The target was a transcription regulator protein from Pseudomonadota, and the sequence used may represent just one domain of it. The site was a mostly helical surface near its N-terminus, where an adjacent tyrosine and tryptophan lay among polar and positively charged side chains.

Target sequence: MARSTKEEALETRSRILDAAEQVFHERGVSQTSLADVAKAAEVTRGAIYWHFKNKSDLFDAMCERVRLPMEAVLEENASPQVEDPLGQFLRSGVYVLTMAATDERCRRVFDIIFNKCEFADAHDPILIRQRECHVDGMLRLEQILGNAVARGQLPATLDIRLACLMTHATFSGLLTDWFFSPDSFDLVSEGERVLAASMHALKTAPSLQRR

The binder was a 74-residue minibinder that met this surface with two helices.

Starting sequence: MTPREKKIKKELEKEVDAKYEKHANYYRDKYRKVLEAGDPNAEEIYKELLRQMTIAVDIEYAKYEKRLARRIAE

Co-folded model of the target and the binder:
Amino acid sequence: MARSTKEEALETRSRILDAAEQVFHERGVSQTSLADVAKAAEVTRGAIYWHFKNKSDLFDAMCERVRLPMEAVLEENASPQVEDPLGQFLRSGVYVLTMAATDERCRRVFDIIFNKCEFADAHDPILIRQRECHVDGMLRLEQILGNAVARGQLPATLDIRLACLMTHATFSGLLTDWFFSPDSFDLVSEGERVLAASMHALKTAPSLQRR
Amino acid sequence: MTPREKKIKKELEKEVDAKYEKHANYYRDKYRKVLEAGDPNAEEIYKELLRQMTIAVDIEYAKYEKRLARRIAE
């Protein structure tokens, strides 16, 4: 059966990304070249460079396959039309923890991010891209918490910047700790309880309010 | 592989990746123009351009392998 060039290229790109997940997980990001990934994907070096300019481009595309579905959910949460922004954010947070623990691709990609990246150079393009993603995520969180304040779910006096910092640190800490030692706690059920506790603190803690 | 050998490999990979990117940009740009023109032979042209690019990239890879072996042996 003949396939279009577009369909064939998309399949090849997907095979390269699948191979990248496996090779980065097995060997680490720093020790893996695009040629190594091409070999694992059983494609020519020309084919891999057709799809990806360099290792940073490949790494970013690998992360996007996991990140885009999660970003779509968070984008919906940031809409001013959401009637229960804080509740919907909690459910979305639990969704992300569930995917990290149970979805094989999501778990592999997060494991690579937390345990298989090693950057000595502050100008490493992969590290720069990760910092950009962090900034974008913090902007979305600021919108979500701002909507919660506008709807009366959080105090009007809340220091939103500090609230975002605490919320992100809590969520990131759960993931970091779990990927460091997966057997140490139940990421989903105990993570939900920790996230819920942090949201209670946003509502009530005087230290998170503007002076 | 030793820390020294890993460092040499990273340095040479950065250099050859720049050459790969130059070839890839050239061939991808040619194919983009073929698509913009609506060429009825676009699928055949894609396969030919990919074949040509693969040859160019493999030549650069062979040079890289020889250079790596020399640098490690030094």

At the outset, binder residues R28 and Y31 of the first helix and Y46, L49, L50 and M53 of the second surrounded target W50. Binder D17 hydrogen-bonded to target Y49, and binder D58 formed a salt bridge with target R45. All structures and effects described here came from computational prediction of the complex, and none was measured.

The first candidate combined E to D at position 43 with M to L at position 53, and was predicted to be helpful. The shorter D43 still lay against target T5 and added a hydrogen bond to it, while L53 kept methionine's contacts with target G46 and W50 but left Y49. Binder A24 now touched that tyrosine, and binder Y61 hydrogen-bonded to target R45. Neither change could be credited alone, and both entered the working design.

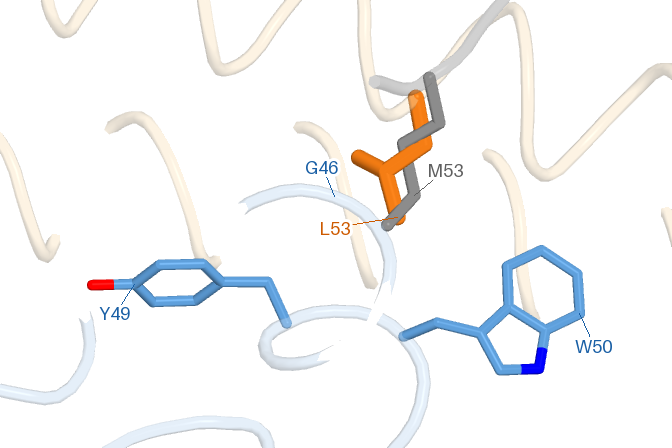
M to L at position 53, with the old side chain in gray, the new one in orange and target G46, Y49 and W50 in blue. Throughout, dashed lines are the polar contacts of just the one model drawn; the text counts only contacts that most of the models share.

Changing Y to G at position 46 was predicted to be very harmful. The tyrosine had rested against target T5 and W50, whereas glycine only grazed W50, and binder R28 lost its hydrogen bond to the W50 backbone. Removing the ring probably left a gap, and glycine may also have loosened the second helix.

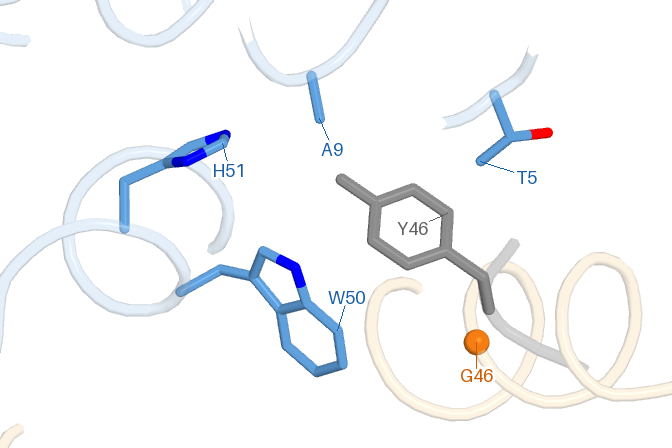
Y to G at position 46, with target T5, A9, W50 and H51.

The next candidate paired Y to N at position 46 with L to T at position 50, and it too was predicted to be very harmful. Both original side chains had covered target W50. The altered binder could not be placed reliably, so its contacts were unknown, but small polar residues would plausibly shield a tryptophan poorly.

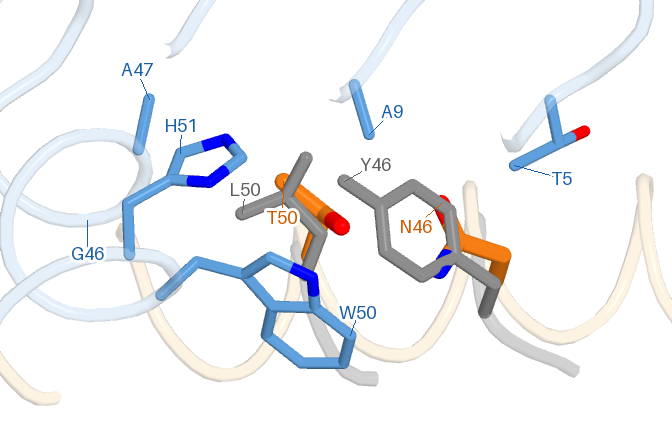
Y to N at position 46 and L to T at position 50, with target T5, A9, G46, A47, W50 and H51.

Early in the first helix, K to V at position 6 was predicted to be harmless, with no real gain. Neither the lysine of the working design nor the valine held a lasting contact with the target, and the lysine was retained.

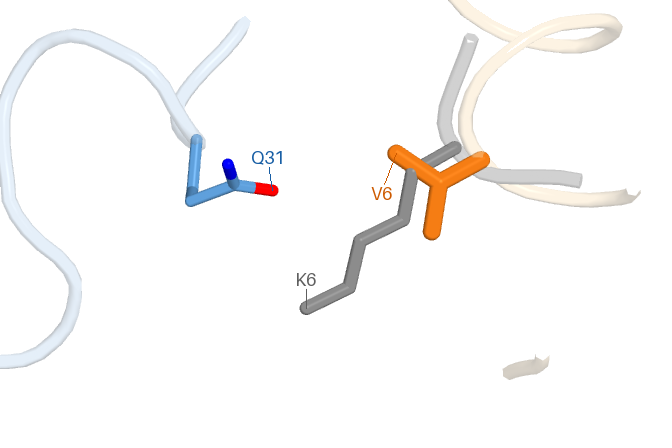
K to V at position 6, with target Q31.

R to Q at position 28 and Y to F at position 31 were together predicted to be harmful. Both positions still touched target W50, but where arginine had hydrogen-bonded to the backbones of target Y49 and W50, glutamine reached only the latter. Binder Y61 also lost its bond to target R45, although binder V57 gained contact with Y49. Arginine's longer reach may have mattered, but its loss could not be separated from that of the tyrosine hydroxyl.

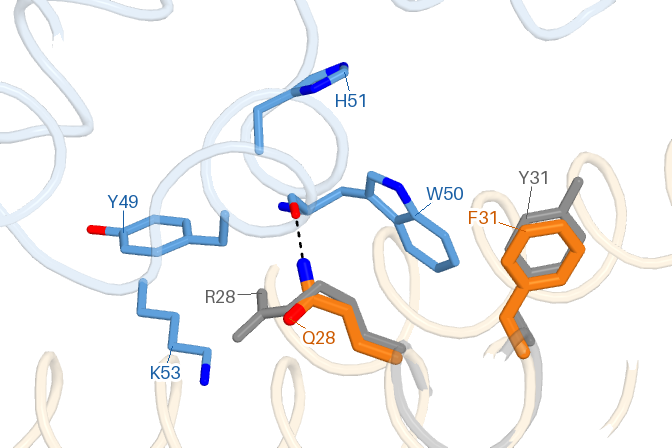
R to Q at position 28 and Y to F at position 31, with target Y49, W50, H51 and K53.

A to G at position 24, in the first helix, was predicted to be helpful. Glycine nearly gave up alanine's contact with target Y49, yet binder E21 now met target N54, binder Y27 met target W50, and binder Y46 hydrogen-bonded to W50. Although glycine usually destabilizes helices, removing the methyl group may have let this one settle more closely against the target. The change was carried forward.

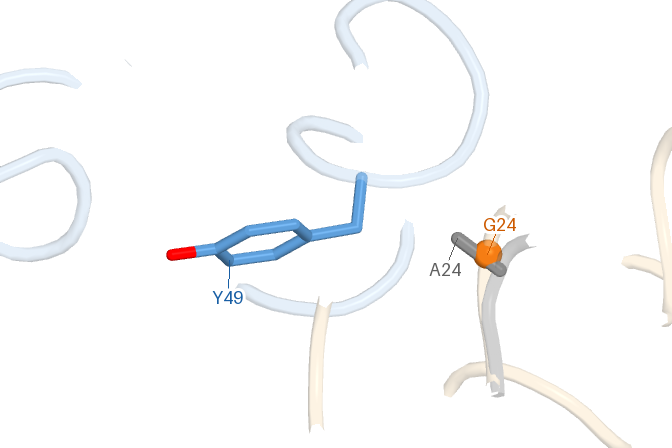
A to G at position 24, with target Y49.

In the second helix, Y to E at position 61 was predicted to be harmless. Tyrosine had leaned on target R45 and hydrogen-bonded to it, and glutamate substituted a salt bridge. Binder Y20 also engaged R45, and binder Y46 reached target A9. The arginine seemed about equally well served by either partner, and the working design kept Y61.

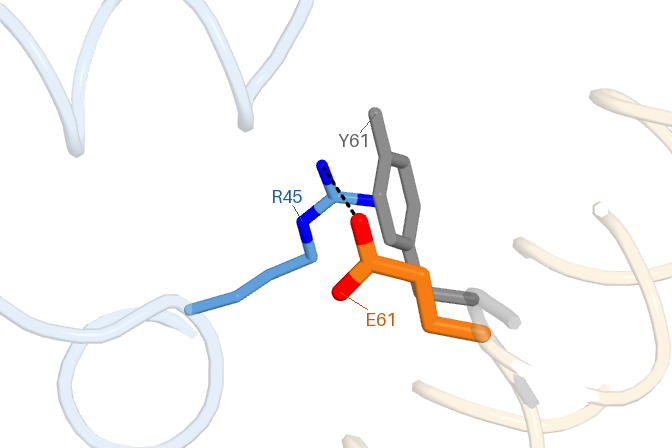
Y to E at position 61, with target R45.

The candidate with Y to R at position 20 was predicted to be harmful. Arginine preserved the contact with target Y49, but binder Y27 came away from target W50, and binder Y46 and Y61 lost their hydrogen bonds to W50 and R45, respectively. New contacts from binder L53 and V57 to Y49, and a salt bridge from binder D58 to R45, did not compensate. A positive charge near target R45 may have been unfavorable.

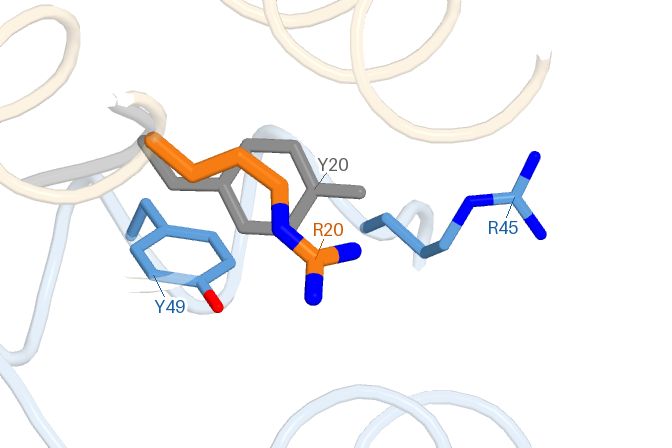
Y to R at position 20, with target R45 and Y49.

K to A at position 47 was predicted to be neutral and was not adopted. This second-helix lysine had only brushed target T5, so little was apparently lost when alanine made no consistent contact.

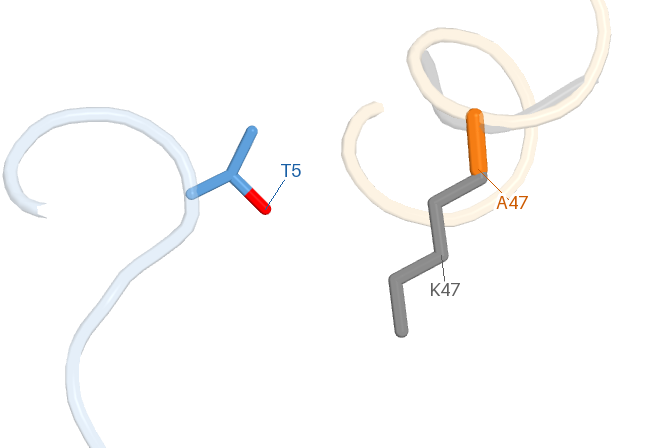
K to A at position 47, with target T5.

A charge reversal, E to K at position 21, was predicted to be very harmful. Glutamate had lain against the target loop residues K53 and N54 and hydrogen-bonded to N54. Lysine scarcely reached either, and binder Y27 lost contact with target W50. Repulsion from target K53 was a likely cause.

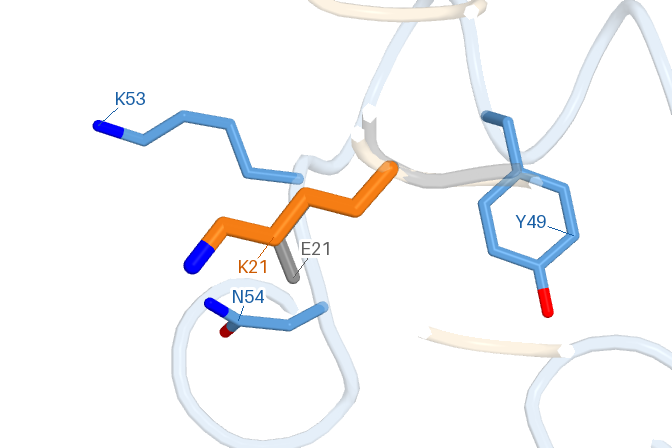
E to K at position 21, with target Y49, K53 and N54.

Y to N at position 20 was predicted to be helpful, and it joined the working design. Asparagine still touched target Y49. Binder V57 gained contact with Y49, binder D58 formed a salt bridge with target R45, and binder Y61 met target A35 while losing its hydrogen bond to R45. Arginine at this position had produced several of the same shifts, so those alone did not explain the gain. The small, neutral amide may have allowed them without disturbing the contacts around target W50.

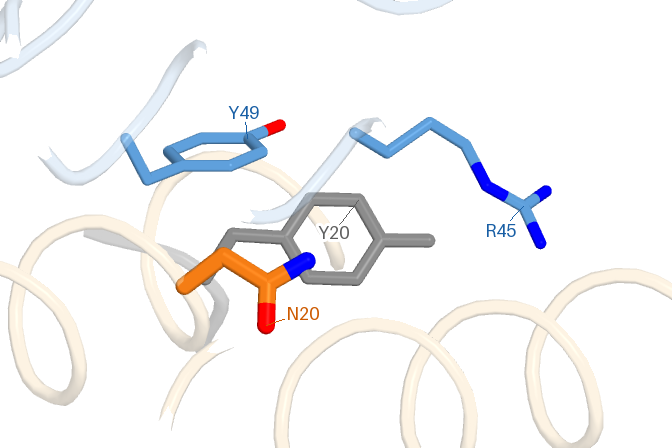
Y to N at position 20, with target R45 and Y49.

Made together, D to E at position 17 and Y to F at position 46 were predicted to be harmless. The longer acid exchanged a hydrogen bond to target Y49 for one to the backbone of target L34, which it also touched. Phenylalanine lost the hydrogen bond to target W50 but stayed against T5 and W50, suggesting that the ring mattered more than the hydroxyl, although the two changes could have offset each other. Neither was kept.

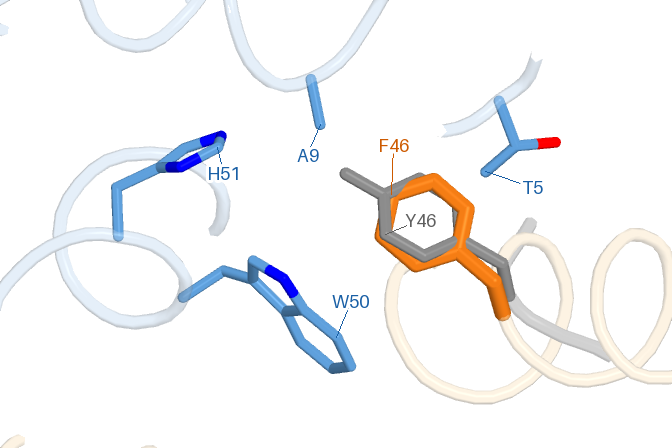
Y to F at position 46, with target T5, A9, W50 and H51.

G to Q at position 24, combined with Y to I at position 31, was predicted to be very harmful. Glutamine added contacts with target Y49 and K53, including a hydrogen bond to the Y49 backbone, and isoleucine still touched target W50. However, binder E21 no longer rested on target N54, binder Y27 left W50, and binder R28 lost its own bond to the Y49 backbone. Bulk at position 24 may have displaced these neighbors, consistent with glycine's advantage over alanine, but isoleucine could also have contributed.

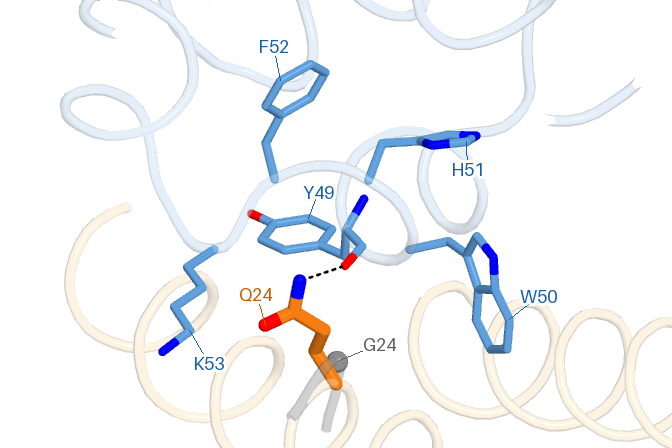
G to Q at position 24, with target Y49, W50, H51, F52 and K53.

In the binder's second helix, L to K at position 53 was predicted to be very harmful. Leucine in the working design touched target G46, Y49 and W50. Lysine kept the aromatic contacts but lost G46, and binder R28 no longer lay against W50. Placing a charge in this largely nonpolar patch was probably costly.

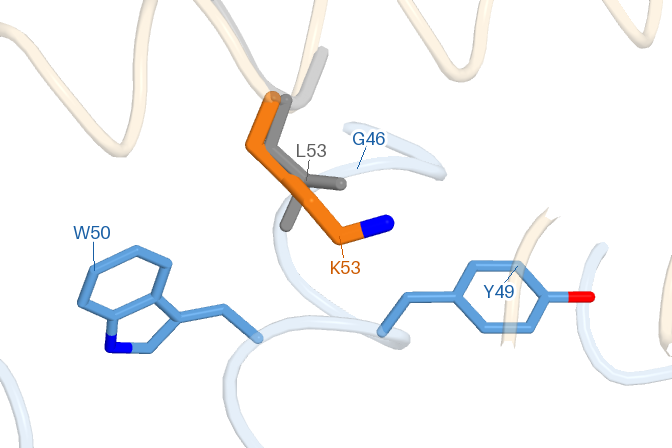
L to K at position 53 of the binder, with target G46, Y49 and W50.

E to S at position 13 was predicted to be harmless and was not carried forward. This first-helix glutamate had only a marginal contact with target S33, and serine had no stable one, as suited a position at the rim of the interface.

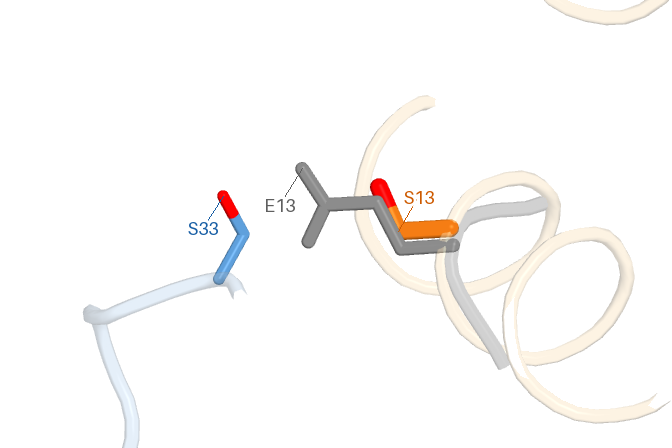
E to S at position 13, with target S33.

The best design in the series therefore carried Y to N at position 20, A to G at position 24, E to D at position 43 and M to L at position 53. Its interface was modelled with confidence and was predicted to be far better than that of the start.

Final sequence: MTPREKKIKKELEKEVDAKNEKHGNYYRDKYRKVLEAGDPNADEIYKELLRQLTIAVDIEYAKYEKRLARRIAE

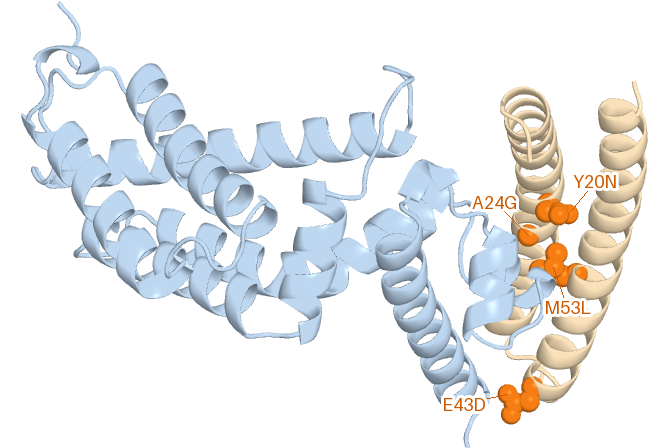
The final complex, with the target in pale blue, the binder in pale orange and side chains that differ from the start as orange spheres.

Overall, the predictions favored a binder that enclosed target W50 and Y49, with an aromatic ring at binder position 46 and a nonpolar side chain such as leucine at 53, supported by binder Y27, Y31, L49, L50 and V57. Around this core they favored glutamate at 21 beside target K53 and N54, glycine at 24 and a small neutral residue at 20. Arginine at 28, bonded to the target backbone, and aspartate at 43, bonded to target T5, were supported only by paired changes. Target R45 was met by binder D58 and either tyrosine or glutamate at 61, while positions 6, 13 and 47 tolerated the substitutions tried. The predictions disfavored removing the ring at 46, introducing positive charge at 20, 21 or 53 and, less certainly, adding bulk at 24.